Mutating a nanobody against a DUF2591 domain-containing protein

The target was a DUF2591 domain-containing protein from Burkholderiaceae.

Target sequence: MRVEFVSGILLDYWVARASGIEFKTAREAALALDGQMAPCIFKTAQGTLRIAREDVISAWRPSSDWTIGGDIIGRERIGIIPAGIDWKAYATGDMDATSYGVDPLIAAMRAFVVSKFGKEVPDENIFIQGL

Starting nanobody, numbered sequentially along the chain: QVQLVESGGGSVQAGGSLRLSCAASGVLGGIINMGWFRQAPGKQREFVAAIFLRSGDTYYADSVKGRFTITRDNAKNTMYLQMDSLKPEDTAVYYCNALKRLSDDIYLWYWGQGTQVTVSS

Folding the sequences together gives this model.
Amino acid sequence: MRVEFVSGILLDYWVARASGIEFKTAREAALALDGQMAPCIFKTAQGTLRIAREDVISAWRPSSDWTIGGDIIGRERIGIIPAGIDWKAYATGDMDATSYGVDPLIAAMRAFVVSKFGKEVPDENIFIQGL
Amino acid sequence: QVQLVESGGGSVQAGGSLRLSCAASGVLGGIINMGWFRQAPGKQREFVAAIFLRSGDTYYADSVKGRFTITRDNAKNTMYLQMDSLKPEDTAVYYCNALKRLSDDIYLWYWGQGTQVTVSS
Repeated sequence: MRVEFVSGILLDYWVARASGIEFKTAREAALALDGQMAPCIFKTAQGTLRIAREDVISAWRPSSDWTIGGDIIGRERIGIIPAGIDWKAYATGDMDATSYGVDPLIAAMRAFVVSKFGKEVPDENIFIQGL
Repeated sequence: QVQLVESGGGSVQAGGSLRLSCAASGVLGGIINMGWFRQAPGKQREFVAAIFLRSGDTYYADSVKGRFTITRDNAKNTMYLQMDSLKPEDTAVYYCNALKRLSDDIYLWYWGQGTQVTVSS
């Protein structure tokens, strides 16, 4: 799956993976089965992503929520410039990366994912298994 | 906003029994589940048992299935853990917790102070 075509909840999933955040079932997250020692993301029955971090569960939408995505941009020092009607972003991680998006957050989050995993990521079945 | 107070811990010989209590007070609306975790010295805190308040469904760690029973008394806002056939490896501080929904987007765990359980050989 090419990261340049990834958007929405699937992009948000890969942003969490790029941040080293583990995916768990909603049951595991709600029961705090690992004692909440490390942050995790999970998918709700309504098809949204949540993050369980410390003693709080909240929304996980870095590609559409500037409060979430902006923290990542700042932490990772992601650069963003206009590119015609779209946006181009630059990230440095395990490798130097660029990507594009229709808005700055999408471009930045894609660049971040490419910087960790390259231009292609596995097809994850988080939307197939039991959800 | 939610206060949880554990009690009933103590020392017992292997094969013995203890009953832990977790009394909840404060603003209790929105609690989804309550449960027990335990932590032995130098070890990671681990799940023991949980109960979902609406369904009454219960879940147990494999290490305690058949020996421990979680129950709730809704009238007293109190959750119990009956611990039978205790083993030295059950020695730990036991914590109760509750997951509360504050809004559609925000959930919060509350934790008690812990109660010590010691099982001698």

All structures and binding effects described here were computed, and none were measured.

In round 1, putting D105→E into the binder's CDR3 raised its predicted affinity. D105 had only grazed target R50 and the strand from I57 to A59, whereas E105 formed a salt bridge with target R61. The extra methylene probably brought the negative charge within reach of that arginine. Although binder Y59 lost a hydrogen bond to target R27, the variant became the working design.

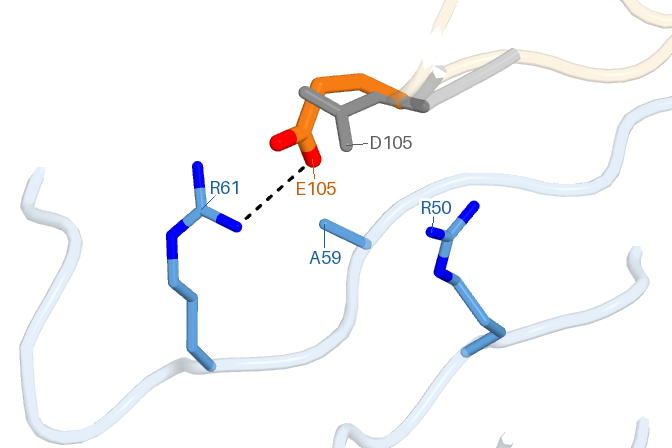
D105→E near target R50, A59 and R61, with the old side chain gray, the new one orange and target residues blue. Here and below, any dashes link polar atoms that lie close in one sampled model; the discussion ignores those that don't recur across predictions.

Round 2 tried L99→R in CDR3, and the modelled affinity fell sharply. L99 had rested against target A30 and I57, bridging a helix and a strand. The variant could not be placed on the target with confidence, perhaps because a long, charged side chain fitted poorly between those nonpolar residues. L99 stayed.

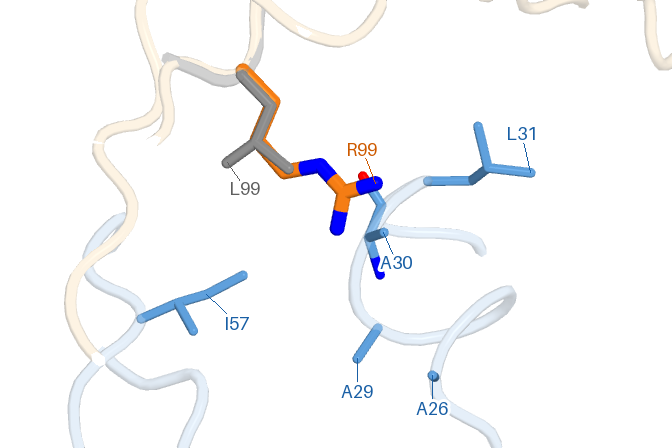
L99→R overlaid on the earlier pose, near target A30, L31 and I57.

In round 3, the CDR3 variant W109→N was predicted to be strongly affinity-lowering. W109 had lain against target A30, L31, A32, Q36 and D55, with a hydrogen bond between its backbone and that of D55. No reliable complex emerged with asparagine, which was probably too small and polar to replace the ring. The mutation was dropped.

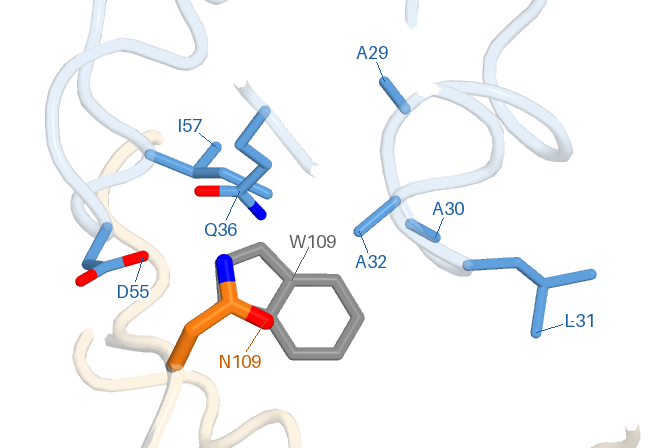
W109→N overlaid on the earlier pose, near target A30, A32 and D55.

Round 4 evaluated A50→F in CDR2, which badly hurt predicted binding. Binder A50 had sat at the edge of contact with target L31, and the variant's placement was uncertain. That light contact may have concealed a space too tight for a phenyl ring. Alanine was retained.

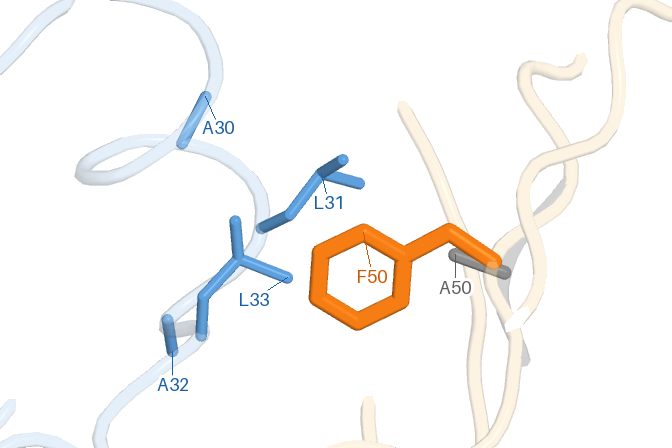
A50→F overlaid on the earlier pose, near target L31 and L33.

When round 5 put W109→F into the binder, predicted affinity rose. F109 preserved the packing with target A30, A32 and D55 and the backbone bond to D55, while trading L31 and Q36 for I57. The smaller ring seemed to settle better between helix and strand while still supplying the flat, nonpolar surface that asparagine lacked. F109 joined the working design.

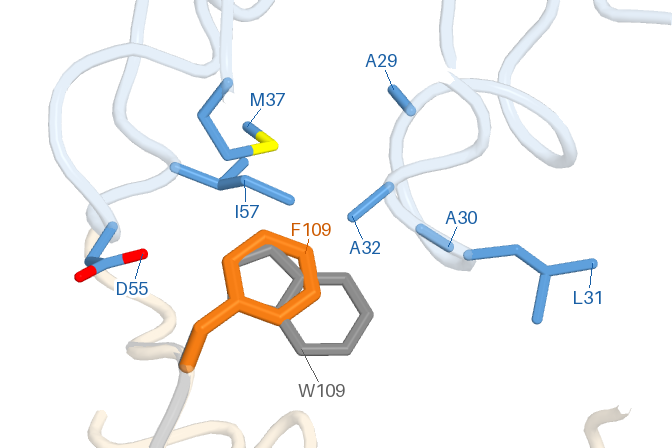
W109→F among target A30, A32, D55 and I57.

Round 6 combined Y59→L in CDR2 with F109→D in CDR3, and computed affinity dropped steeply. Binder Y59 had leaned on target R27 and L31, and F109 had covered the patch around A30 and I57. The variant had no dependable binding geometry. A carboxylate beside nonpolar residues and the acidic target D55 was a plausible cause, but the two mutations could not be separated. Neither was kept.

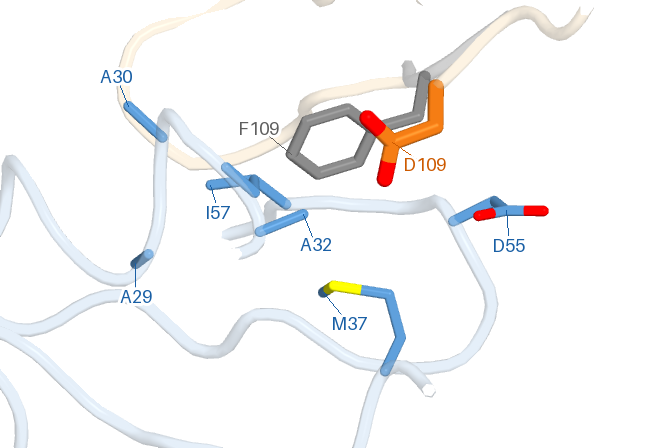
F109→D overlaid on the earlier pose, near target A30, D55 and I57.

In round 7, the CDR3 pair Y107→S and L108→R was predicted to be affinity-enhancing. S107 gave up the tyrosine's packing with target R50 and I57 but held the backbone hydrogen bond to I57. L108 had packed against target V56, while R108 only brushed D55 and V56. The contacts did not explain the gain, and neither mutation could be credited alone, though this stretch appeared to depend more on its backbone than on its side chains. Both were carried forward.

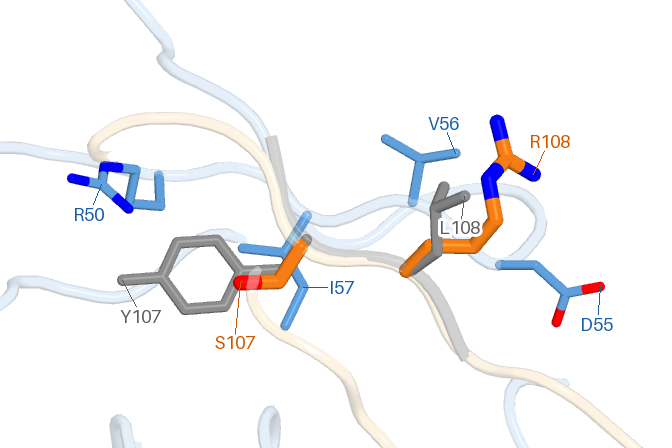
Y107→S and L108→R beside target R50, D55, V56 and I57.

Round 8 evaluated Y59→H, which neither helped nor hurt predicted binding appreciably. Like tyrosine, histidine packed against target R27 and L31 and hydrogen-bonded to R27, a bond the working design had by then regained. A smaller polar ring apparently did the same job, and Y59 stayed.

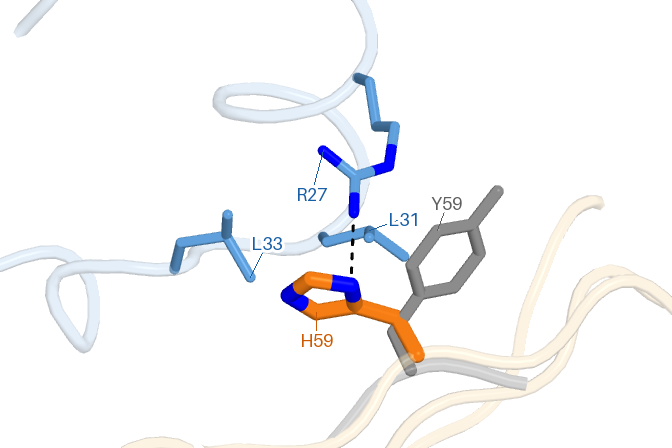
Y59→H beside target R27 and L31.

With Y59→F in the binder in round 9, modelled affinity held about level. Removing the hydroxyl removed the hydrogen bond to target R27, but the ring still lay against R27 and L31. This suggested that the bond contributed little, with ring packing the feature common to all three residues. The working design was unchanged.

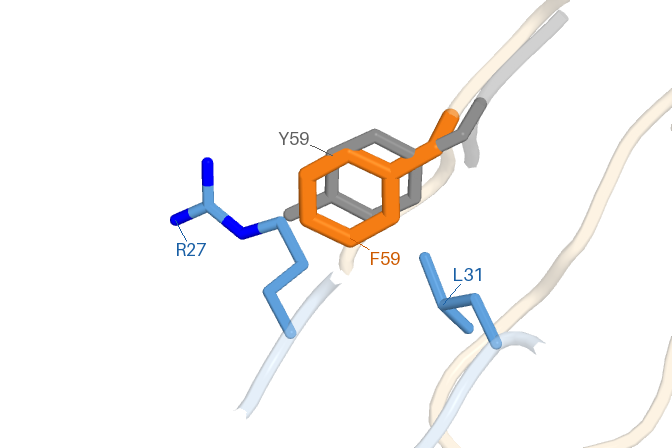
Y59→F beside target R27 and L31.

Round 10 introduced L99→P, and predicted affinity fell a long way. No trustworthy arrangement replaced the leucine's contacts with target A30 and I57. Proline has less reach, lacks a backbone NH and restricts the chain, so it may have both lost the packing and distorted the base of CDR3. It was set aside.

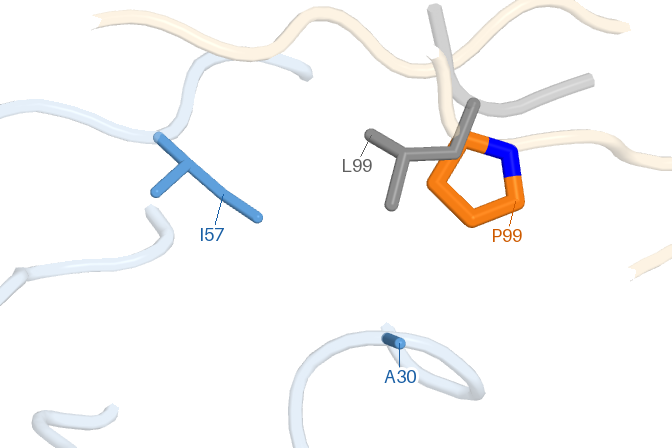
L99→P near target A30 and I57.

In round 11, the CDR2 variant F52→V was computed to be affinity-enhancing. F52 had packed against target L31, which valine hardly reached. Less bulk may have let neighbouring binder residues settle around the target helix, although the contacts alone did not account for the improvement. V52 entered the working design.

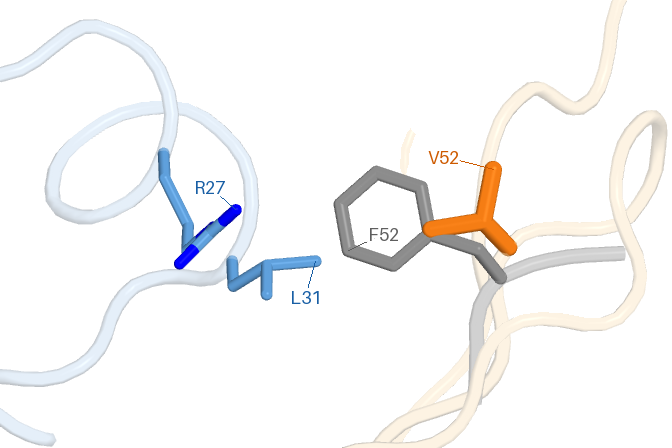
F52→V near target R27 and L31.

Round 12 evaluated N33→M in CDR1 together with F109→L, which greatly hurt predicted binding. N33 had hydrogen-bonded to the backbone of target A30 and packed against L31; methionine lost the bond and only skimmed L31. L109 kept the backbone bond and packing with target D55, but exchanged A30, A32, M37 and I57 for L33.

The framework shifted too. Binder F37 and R45 lost their contacts with target G35, F47 moved from target L33 to L31, and W111 picked up target D34. The binder appeared to have slipped along the surface, but either mutation could have been responsible, and both were discarded.

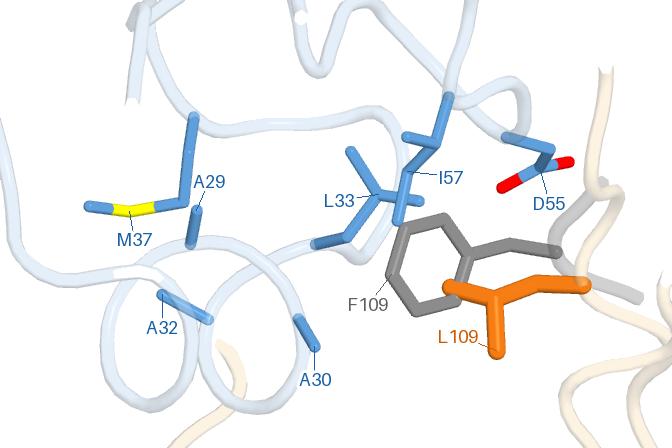
F109→L near target A30, A32, L33, D55 and I57.

When round 13 put N33→Q into the binder, predicted affinity fell heavily. Glutamine still bonded to the backbone of target A30 and packed against L31. Elsewhere, however, binder R45 lost its hydrogen bond to the G35 backbone, binder A50 left L31, and F109 left A32. The longer amide probably kept its own bond by pushing the partners out of alignment. N33 stayed.

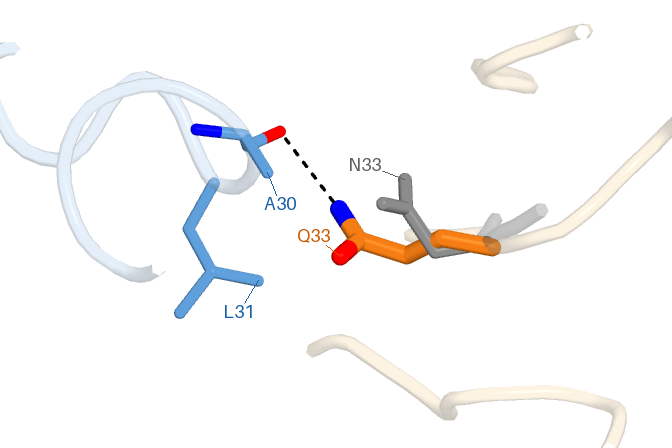
N33→Q beside target A30 and L31.

Round 14 tried L99→I, and expected affinity dropped sharply. Although isoleucine matches leucine in size and is similarly nonpolar, the variant yielded no credible complex. Branching nearer the backbone may have spoiled the fit against target A30 and I57. Together with the arginine and proline results, this pointed to a need for leucine's particular shape, and L99 was retained.

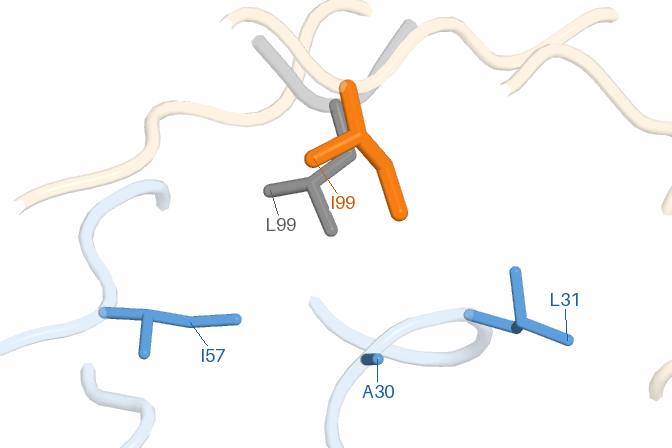
L99→I near target A30, L31 and I57.

In round 15, variant E105→L was predicted to be roughly affinity-preserving. E105 had made the salt bridge with target R61 and a backbone hydrogen bond with A59, whereas leucine made only glancing contacts nearby. The contacts did not explain why the loss cost so little. The result cast doubt on the salt bridge as the reason for the gain in round 1, which may instead have come from removing aspartate. E105 stayed.

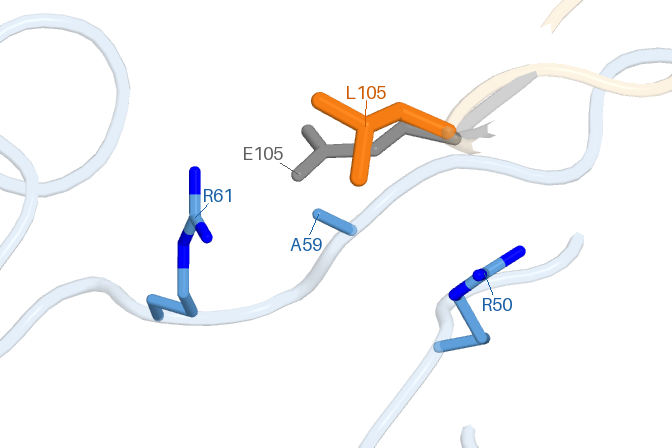
E105→L near target R50, A59 and R61.

The best design carried F52→V, D105→E, Y107→S, L108→R and W109→F. It was predicted to bind far better than the start, with a confidently modelled interface.

Final sequence: QVQLVESGGGSVQAGGSLRLSCAASGVLGGIINMGWFRQAPGKQREFVAAIVLRSGDTYYADSVKGRFTITRDNAKNTMYLQMDSLKPEDTAVYYCNALKRLSDEISRFYWGQGTQVTVSS

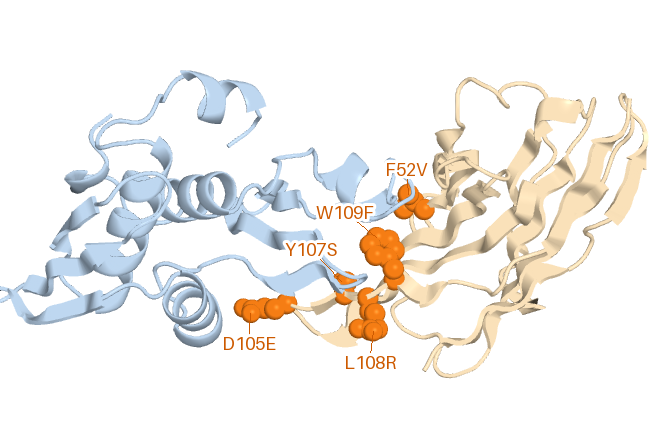
The whole final complex, with the target pale blue, the binder pale orange and the side chains that differ from the start as orange spheres.

For this target, the predictions favored a close fit around A30, L31 and I57. On the binder, that meant leucine at 99, an aromatic ring at 109 with phenylalanine ahead of tryptophan, a short amide at 33 to meet the target's A30 backbone, and small residues at 50 and 52. Tyrosine, histidine and phenylalanine served about equally at binder position 59, against target R27 and L31.

The favored design also ran its CDR3 backbone along the target, bonding binder positions 105, 107 and 109 to target A59, I57 and D55. Side chains were less constrained there: glutamate or leucine suited 105, and serine with arginine suited 107 and 108 as a pair. Framework residues F37, Q44, R45, F47 and W111 met the target's loops but were never varied. The predictions argued against replacing L99, even with isoleucine, lengthening N33, adding bulk at binder position 50, or putting a small polar residue at 109.